# Side-chain replacements in a nanobody against an Aspergillus Kre9/Knh1-like protein

The starting design is a nanobody (VHH) with no reliably predicted position on its target, the yeast cell wall synthesis Kre9/Knh1-like N-terminal domain-containing protein of Aspergillus. All structures and binding outcomes here are computed predictions, and none has been measured.

Target sequence, possibly a single domain: MRFTLACLAALASSAAAYMVNAPMTGDQVPIQAGTIITWSAVDTDQPTFDLWLVNMRHFEPYARQIGQGINRDAQTYRVQGVSGVPPNTGYQFNFVRHGADANEAKERPLAQSGDFTVYGEGTV

Starting nanobody: EVQLVESGGGLVQPGRSLTLSCAASGFTSSDPPMGWYRQAPGKQRELVAAIIGDILEYADSVKGRFTISRDNAKNSIYLQMNSLRPEDTALYYCAAREEYSAPFYWGQGTQVTVSS

Here is the predicted structure of the unmutated complex.
């Protein structure tokens, strides 16, 4: 059925073993109303992570912690009620080691989502 | 050590054009994010234009009138400012950062005055 080969292939790709499956590149994310992040991980990944919203695609970098101590094994997390995010393209969710500061969150994430758009609801 | 040197400011009449230059040195990256800010008297400094790799970013107030460009051979960026208006009067600063670094490096500023 599932071989140890499939497990070995997963371990062989574990250099960035956390993998954010949603949001995907090009998604339109209603960050204030809510969205769900999904991921896969392996047993050797850090058992918890902090969640940061980042945007490194614009000259003024954006980074904001929006969750902390999230359980690796839950494989989903609901983000809602995040206000004050400027509408723009190029946002990502970064998974970061627990306790990292903003510079580490921007520079050395464990994993990143695809680039998604946060859109403004009636403010622009 | 990182250095940014602006030039090209001056006094111009409304409707005319001006080109600002910023020469960069000392960066680790070959293509660091760079841009232009301006600060008018009594106002907060605002981003005017930036170039991040192939991405160009402009303030709404200058779209269609200003163009940022880069010459990597000269480690320089330029701001072509067309159809200048009195409200474009400001001290213009070159700014840059390493790709993921938080600290910005700043030039000394070059004055642009648009007046008849």
């Amino acid at each position: 059925m599932r071989f140890t080969l499939a497990c070995l292939a997963a371990l062989a790709s574990s250099a960035a073993a956390y993998m954010v499956n949603a949001p995907m590149t090009g998604d339109q994310v209603p960050i204030q109303a809510g969205t769900i992040i999904t991921w896969s991980a392996v047993d050797t990944d850090q058992p918890t992570f902090d969640l940061w919203l980042v945007n490194m695609r614009h000259f003024e970098p954006y980074a904001r912690q929006i969750g902390q101590g999230i359980n690796r094994d839950a494989q989903t997390y609901r983000v809602q009620g995040v206000s004050g995010v400027p509408p723009n393209t190029g946002y990502q969710f970064n998974f970061v080691r627990h306790g990292a500061d903003a510079n580490e969150a921007k520079e050395r994430p464990l994993a990143q989502s695809g680039d998604f758009t946060v859109y403004g609801e009636g403010t622009v | 050590e990182v250095q940014l040197v602006e030039s090209g400011g001056g006094l111009v009449q409304p409707g005319r054009s001006l080109t600002l230059s910023c020469a960069a040195s000392g960066f680790t990256s070959s293509d660091p994010p760079m841009g232009w800010y301006r600060q008018a008297p009594g106002k907060q400094r605002e981003l005017v234009a930036a170039i991040i790799g192939d991405i160009l970013e402009y303030a709404d107030s200058v779209k269609g009138r200003f163009t940022i460009s880069r010459d990597n051979a000269k480690n320089s960026i330029y701001l072509q400012m067309n159809s200048l208006r009195p409200e474009d009067t400001a001290l213009y600063y070159c700014a840059a950062r390493e790709e993921y670094s938080a600290p910005f490096y700043w030039g000394q500023g070059t004055q642009v005055t648009v007046s008849s």

Numbering runs sequentially along each chain and follows no antibody scheme. Each step makes replacements in the running best, initially the starting design, and is compared with it. Target residues are always identified as such; all others belong to the binder.

## E57S

Serine replaces the acidic E57 of CDR2, which has no assignable contacts. The variant is expected to be a weaker binder and is dropped. Its placement is also uncertain, so contacts cannot explain the result.

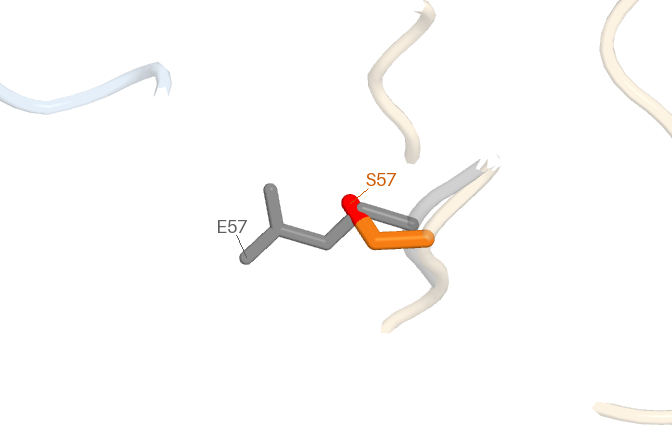
E57S with the old binder laid onto the new pose, the old side chain gray and the new one orange; target residues, blue in close-ups, are too distant to be drawn. Each close-up shows one of several predicted models, with close polar atoms joined by dashes; the discussion ignores those that don't recur across predictions.

## I55F/Y100F

Phenylalanine replaces both I55 in CDR2 and Y100 in CDR3, neither of which has a known partner. Predicted binding is essentially unchanged, and the starting design stays. F55 lies against target R57, and F100 against target M56 and P61, but this aromatic packing brings no evident net benefit.

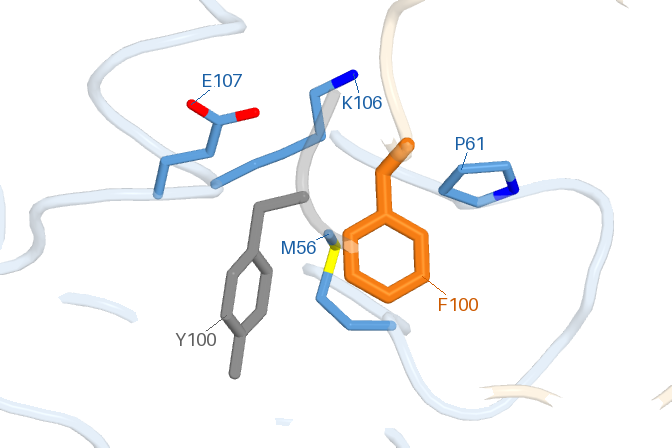
Y100F with target M56, P61, K106 and E107.

## A50M/F104K

A50 in CDR2 grows to methionine, while the aromatic F104 in CDR3 becomes a charged lysine. Neither original residue has defined contacts. The pair is predicted to impair binding and is set aside. Without a dependable pose, the cause remains open.

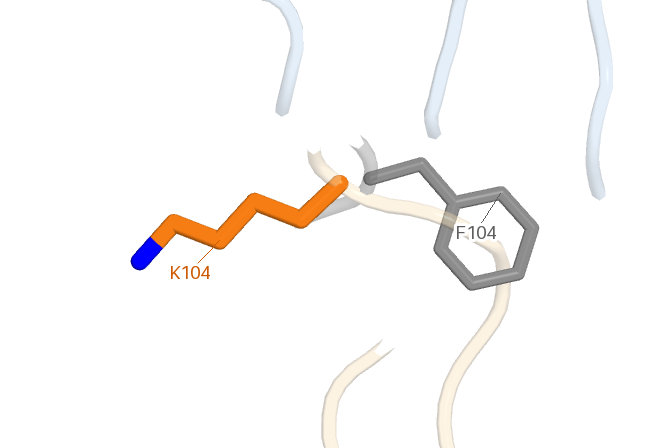
F104K, with the old binder laid onto the new pose.

## R97F

R97 in CDR3, its partners still undefined, becomes phenylalanine. This is a predicted loss, and arginine stays. The variant has no settled pose either, though the result may mean that arginine's charge or hydrogen-bond donors are useful here.

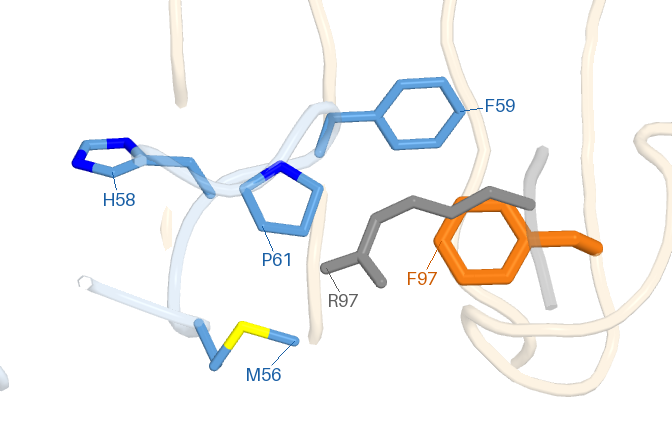
R97F with target M56, H58, F59 and P61.

## I52D/E57F

Within CDR2, the hydrophobic I52 becomes acidic and the acidic E57 becomes aromatic; neither has established contacts. The variant underperforms in silico and is discarded. Its position remains unresolved, and the effects of the two replacements cannot be separated.

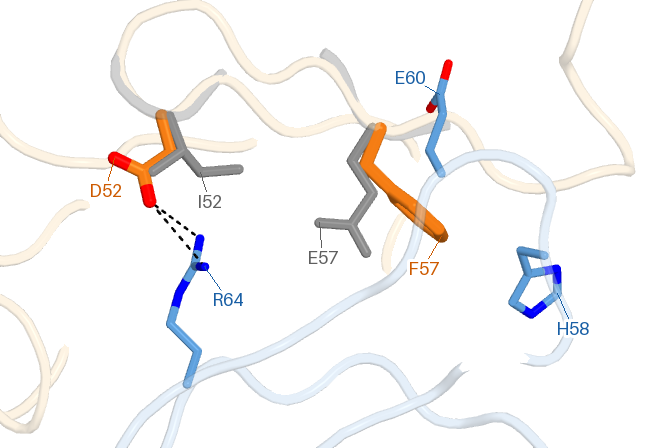
I52D/E57F with target H58, E60 and R64, the old binder laid onto the new pose.

## I52V

I52, with no assigned partner, is shortened by one carbon to valine. Predicted binding is stronger, and I52V enters the running best. The nanobody now takes a defined position, with V52 against H58 and F59 of a target loop. The smaller branched side chain probably lets CDR2 fit this loop while preserving hydrophobic contact.

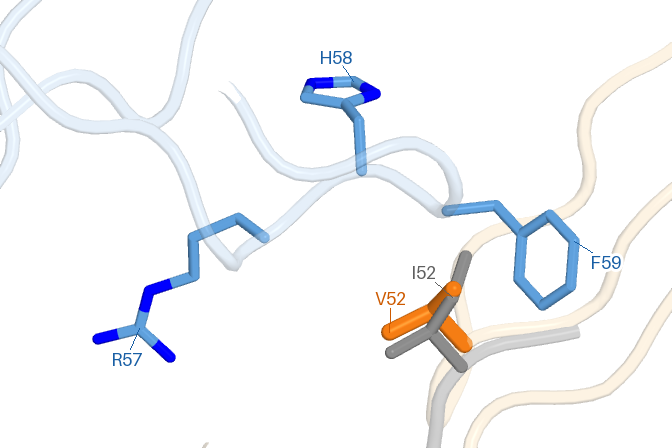
I52V with target R57, H58 and F59.

## R97V/Y100H

Valine replaces R97, which hydrogen-bonds to the backbone of target M56, H58 and F59 and rests on target P61. Histidine replaces Y100, which only grazes target M56 and E107. The outcome is a large predicted loss, and neither is kept. The defined pose disappears, plausibly because valine cannot supply arginine's hydrogen bonds, although Y100H may contribute.

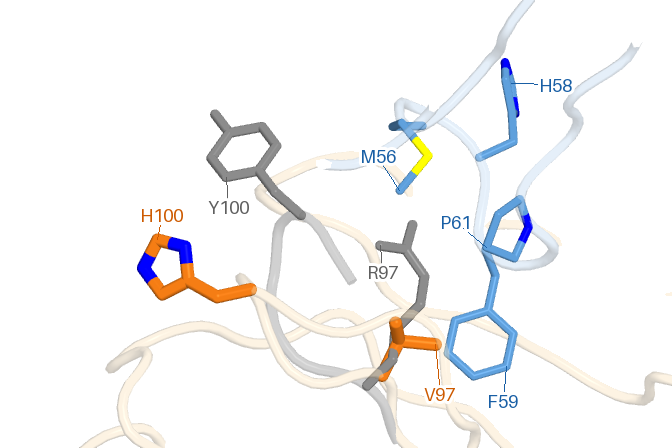
R97V/Y100H laid onto the earlier design's pose, with target M56, H58, F59 and P61.

## E99F/Y100K

In CDR3, E99 becomes phenylalanine and Y100 becomes lysine. Both originals brush target M56, and Y100 also brushes target E107. The pair is predicted to improve binding and is carried forward. F99 packs against target M56 and R57, while K100 remains peripheral. An aromatic ring suits methionine and the long arginine side chain, which suggests a source for the gain, though neither replacement is tested alone.

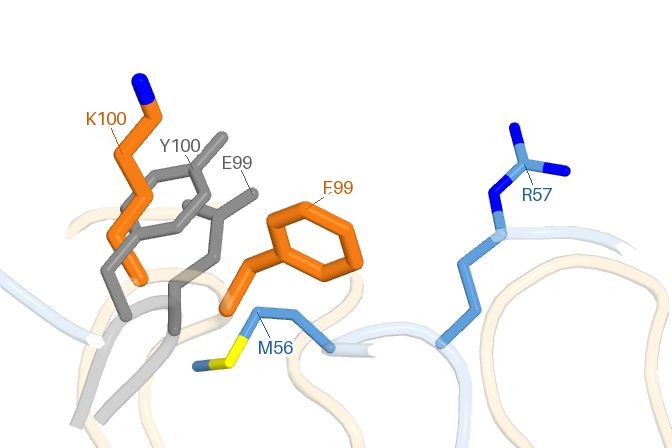
E99F/Y100K with target M56 and R57.

## V52A

V52, now resting against target R57 and F59, is trimmed to alanine. The variant is expected to be a much weaker binder, so valine stays. No reliable pose survives. Since isoleucine also does less well than valine, the position seems to have a narrow size preference, with alanine too short to support the target loop.

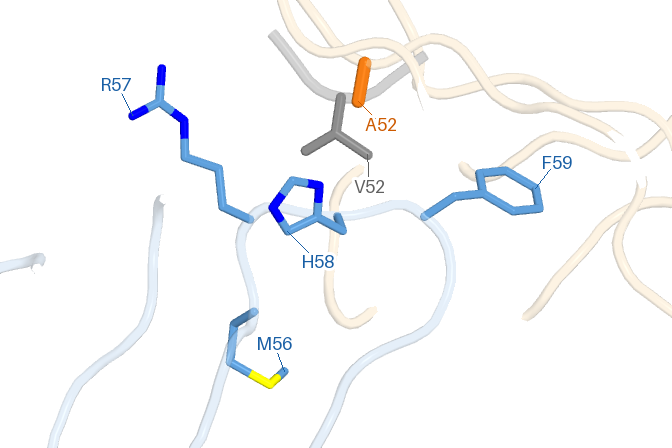
V52A with target M56, R57, H58 and F59.

## E57Y/A102V

Tyrosine replaces E57, which hydrogen-bonds to the backbone of target F59. Valine replaces A102 in CDR3, which touches target K106 and makes a backbone hydrogen bond to target E107. The variant outperforms the running best in silico and succeeds it.

Y57 has no persistent target contact. V102 keeps the backbone bond and packs against both K106 and E107 on the target helix, while framework L47 gains contact with target E60. Better packing may outweigh the lost hydrogen bond, but the credit belongs to the pair.

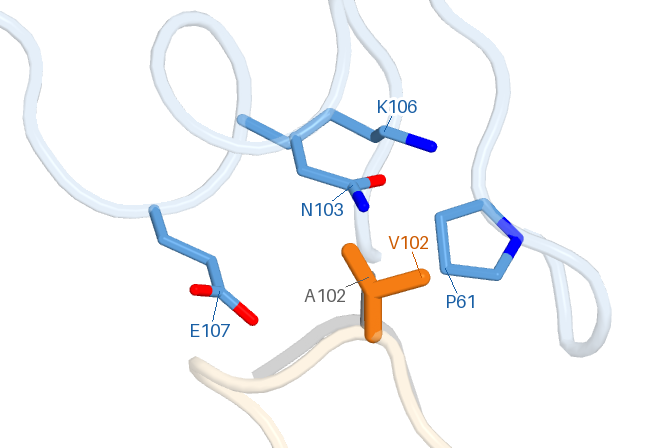
A102V with target P61, N103, K106 and E107.

## P103K/F104V

In CDR3, P103, in marginal contact with target E107, becomes lysine, and F104, lying against target F59 and E60, becomes valine. The result is a predicted gain, and both join the running best.

K103 scarcely reaches target E107, and V104 retains only target F59. Elsewhere, A95 and R97 gain packing against target F59, and S101 gains a hydrogen bond to target E107. Removing a rigid proline and a bulky ring together may let CDR3 settle more closely.

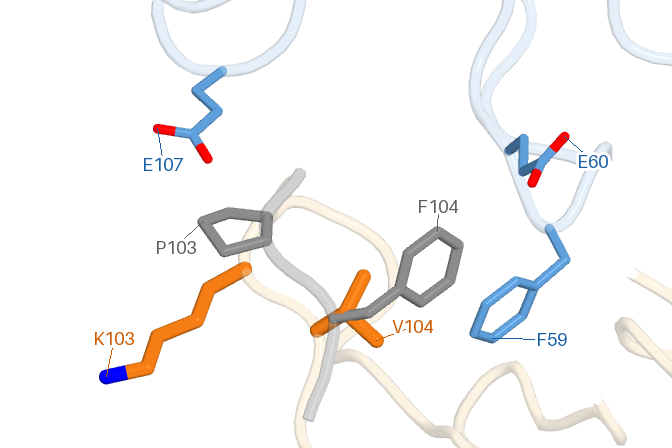
P103K/F104V with target F59, E60 and E107.

## V52F/V102L

V52, against target R57, H58 and F59, grows to phenylalanine. V102, against target N103, K106 and E107, grows to leucine. Predicted binding is much weaker, and both valines stay. F52 retains only target R57. L102 additionally reaches target P61, but its backbone bond to target E107 disappears, as does the bond from S101. Excess bulk at either site or both is a likely cause.

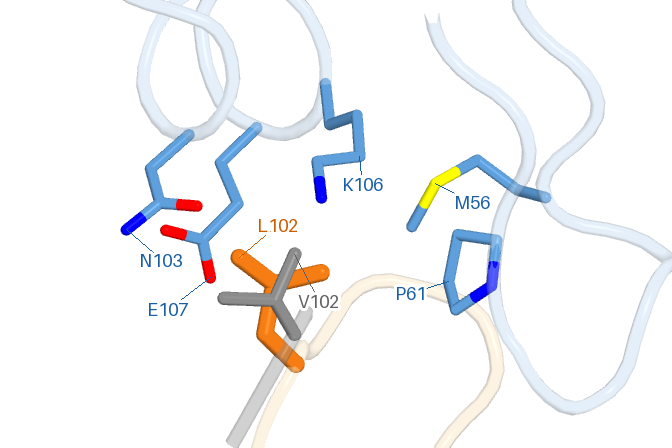
V102L with target M56, P61, N103, K106 and E107.

## A96L/R97T

Leucine replaces A96 in CDR3, which skims target F59. Threonine replaces R97, which bonds to the target loop's backbone and lies against target F59 and P61. The pair is predicted to impair binding severely and is rejected. The nanobody can no longer be placed reliably. Threonine is probably too short to reproduce arginine's bonds, although the larger leucine could also interfere.

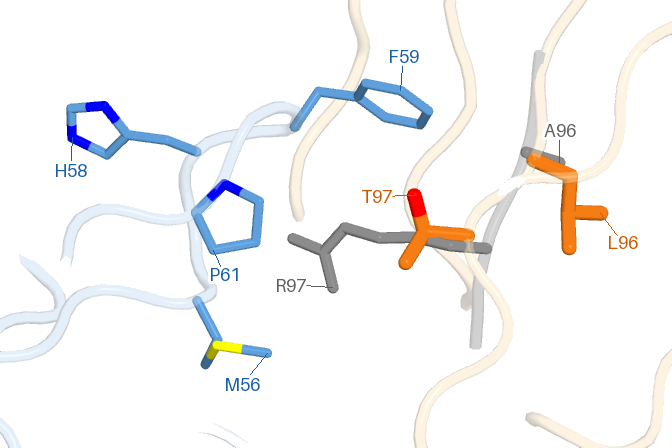
A96L/R97T laid onto the earlier design's pose, with target M56, H58, F59 and P61.

## A96W/K103H

A96 becomes tryptophan and K103 becomes histidine; the originals lightly touch target F59 and E107, respectively. The variant underperforms in silico and is not retained. The new side chains make similarly faint contacts, which leaves the decline unexplained.

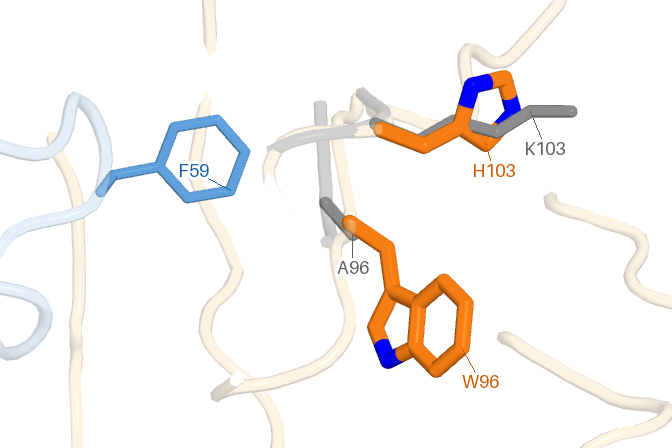
A96W/K103H with target F59.

## M34Y/V102K

Tyrosine replaces M34 in CDR1, at the edge of target F59, and lysine replaces V102, seated on target N103, K106 and E107. A large predicted loss follows, leaving the running best in place. The variant lacks a trustworthy pose. A long cation may fit poorly beside target K106, or tyrosine may disturb a position that usually faces the nanobody core.

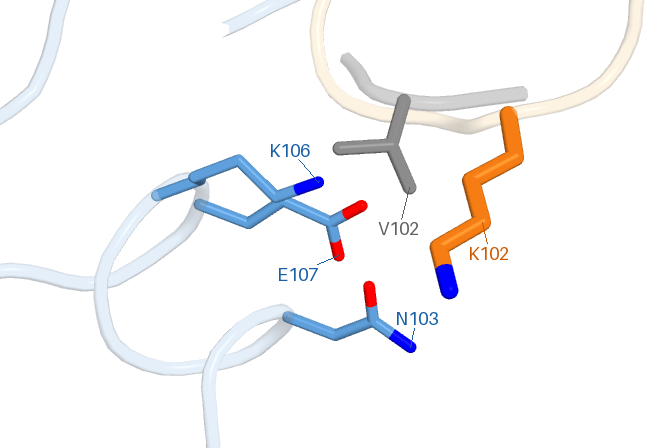
V102K with target N103, K106 and E107.

## I55T/K100Y

I55, which leans on target R57, becomes threonine, while K100, grazing target M56 and E107, reverts to tyrosine. Predicted binding is about the same, and the pair is not adopted. T55 largely withdraws from target R57, whereas Y100 packs against target M56. The effects may cancel, or both may be small.

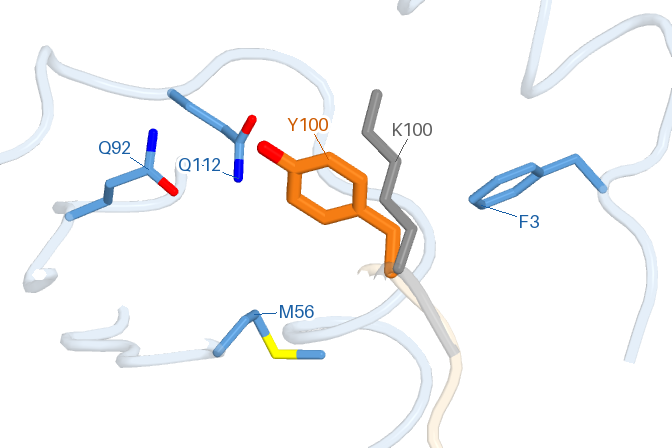
K100Y with target F3, M56, Q92 and Q112.

## P33R/K103R

Arginine replaces both P33 in CDR1, which sits against target F59, and K103, which hardly meets target E107. The variant is expected to be a far weaker binder and is dropped. The arginines keep comparable contacts, but V52 loses target R57, and F99 loses target M56 and R57. A long, charged residue at position 33 may displace the target loop, though its effect is not isolated.

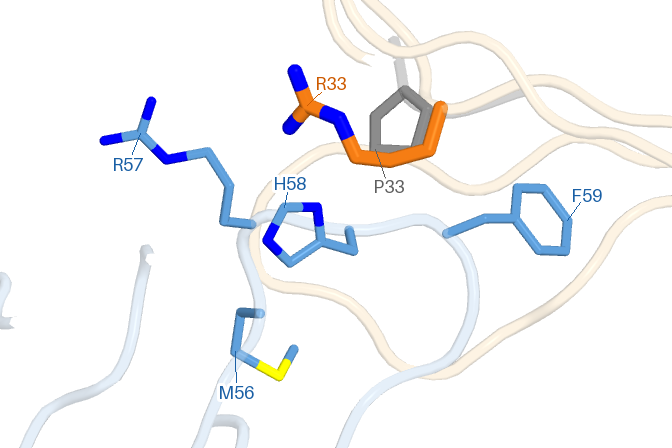
P33R with target M56, R57, H58 and F59.

## V102L

Leucine alone replaces V102, which packs against target N103, K106 and E107 and has a backbone bond to the last. This is predicted to impair binding greatly, and valine stays. L102 keeps those contacts and adds target P61, but S101 loses its hydrogen bond to target E107. The longer side chain probably shifts CDR3 on the helix, and it could by itself account for the V52F/V102L result.

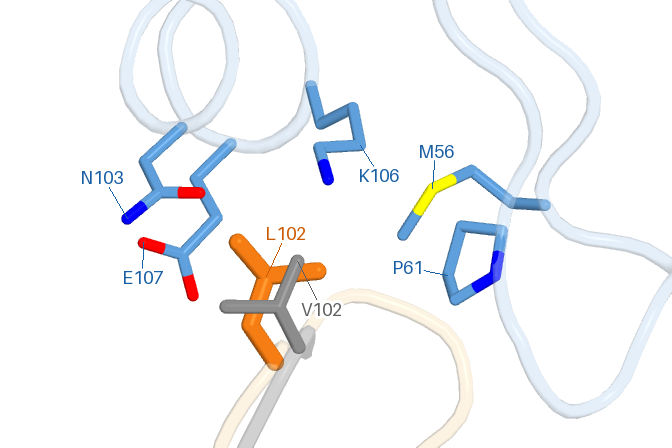
V102L with target M56, P61, N103, K106 and E107.

## S101V/V102H

Valine replaces S101, a hydrogen-bond partner of target E107, and histidine replaces V102 against the target helix. The variant underperforms by a wide margin in silico and is discarded.

H102 hydrogen-bonds to target N103 and E107 but packs only against the former, and V101 merely brushes target M56 and E107. I55 also loses target R57, and F99 loses target M56. The new polar bonds apparently cannot compensate for the lost hydroxyl and packing.

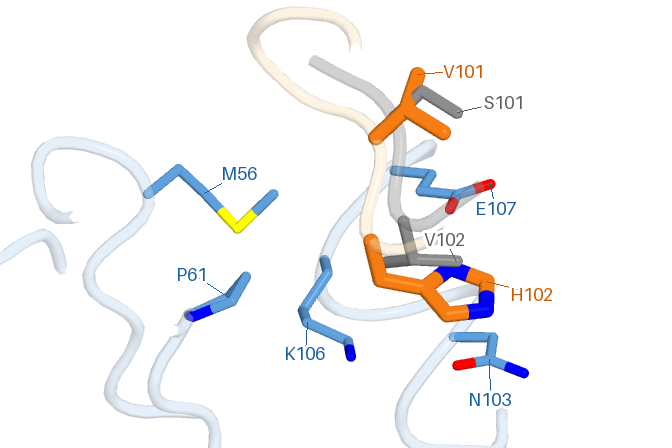
S101V/V102H with target M56, P61, N103, K106 and E107.

## I52V/E57Y/E99F/Y100K/A102V/P103K/F104V

The best design overall combines these replacements. It is expected to be a much stronger binder than the starting design, and its interface is predicted with confidence.

Final nanobody: EVQLVESGGGLVQPGRSLTLSCAASGFTSSDPPMGWYRQAPGKQRELVAAIVGDILYYADSVKGRFTISRDNAKNSIYLQMNSLRPEDTALYYCAAREFKSVKVYWGQGTQVTVSS

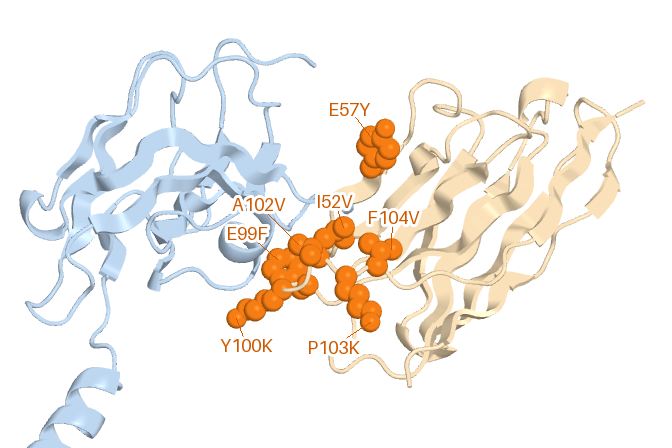
The final complex, with the target pale blue, the binder pale orange and side chains that differ from the start as orange spheres.

The predictions favor a binder that holds both the target loop from M56 to P61 and the helical patch of target N103, K106 and E107. Target F59 is central, surrounded by the compact P33, A50, V52, A95 and V104, together with Y37 and R97. Position 52 does best with valine, ahead of isoleucine and alanine. Position 97 favors arginine, whose long side chain hydrogen-bonds to the target loop's backbone; every variant lacking it is a predicted loss.

Around this center, the aromatic F99 covers target M56 and R57, with I55 also against target R57. Framework Y37 and L47 meet target E60, the tyrosine adding a hydrogen bond. At the helix, the predictions favor a small hydroxyl at position 101 for target E107, and valine at position 102 for close packing alongside its backbone bond.

Positions 55 and 100 appear more tolerant, while Y57 and K103 arrive in paired replacements and have no demonstrated individual value. The predictions argue against removing R97, shrinking V52 or enlarging V102 and, less certainly, against added bulk at positions 33, 34, 52 and 96. They favor closely fitted side chains that preserve the hydrogen bonds to both loop and helix.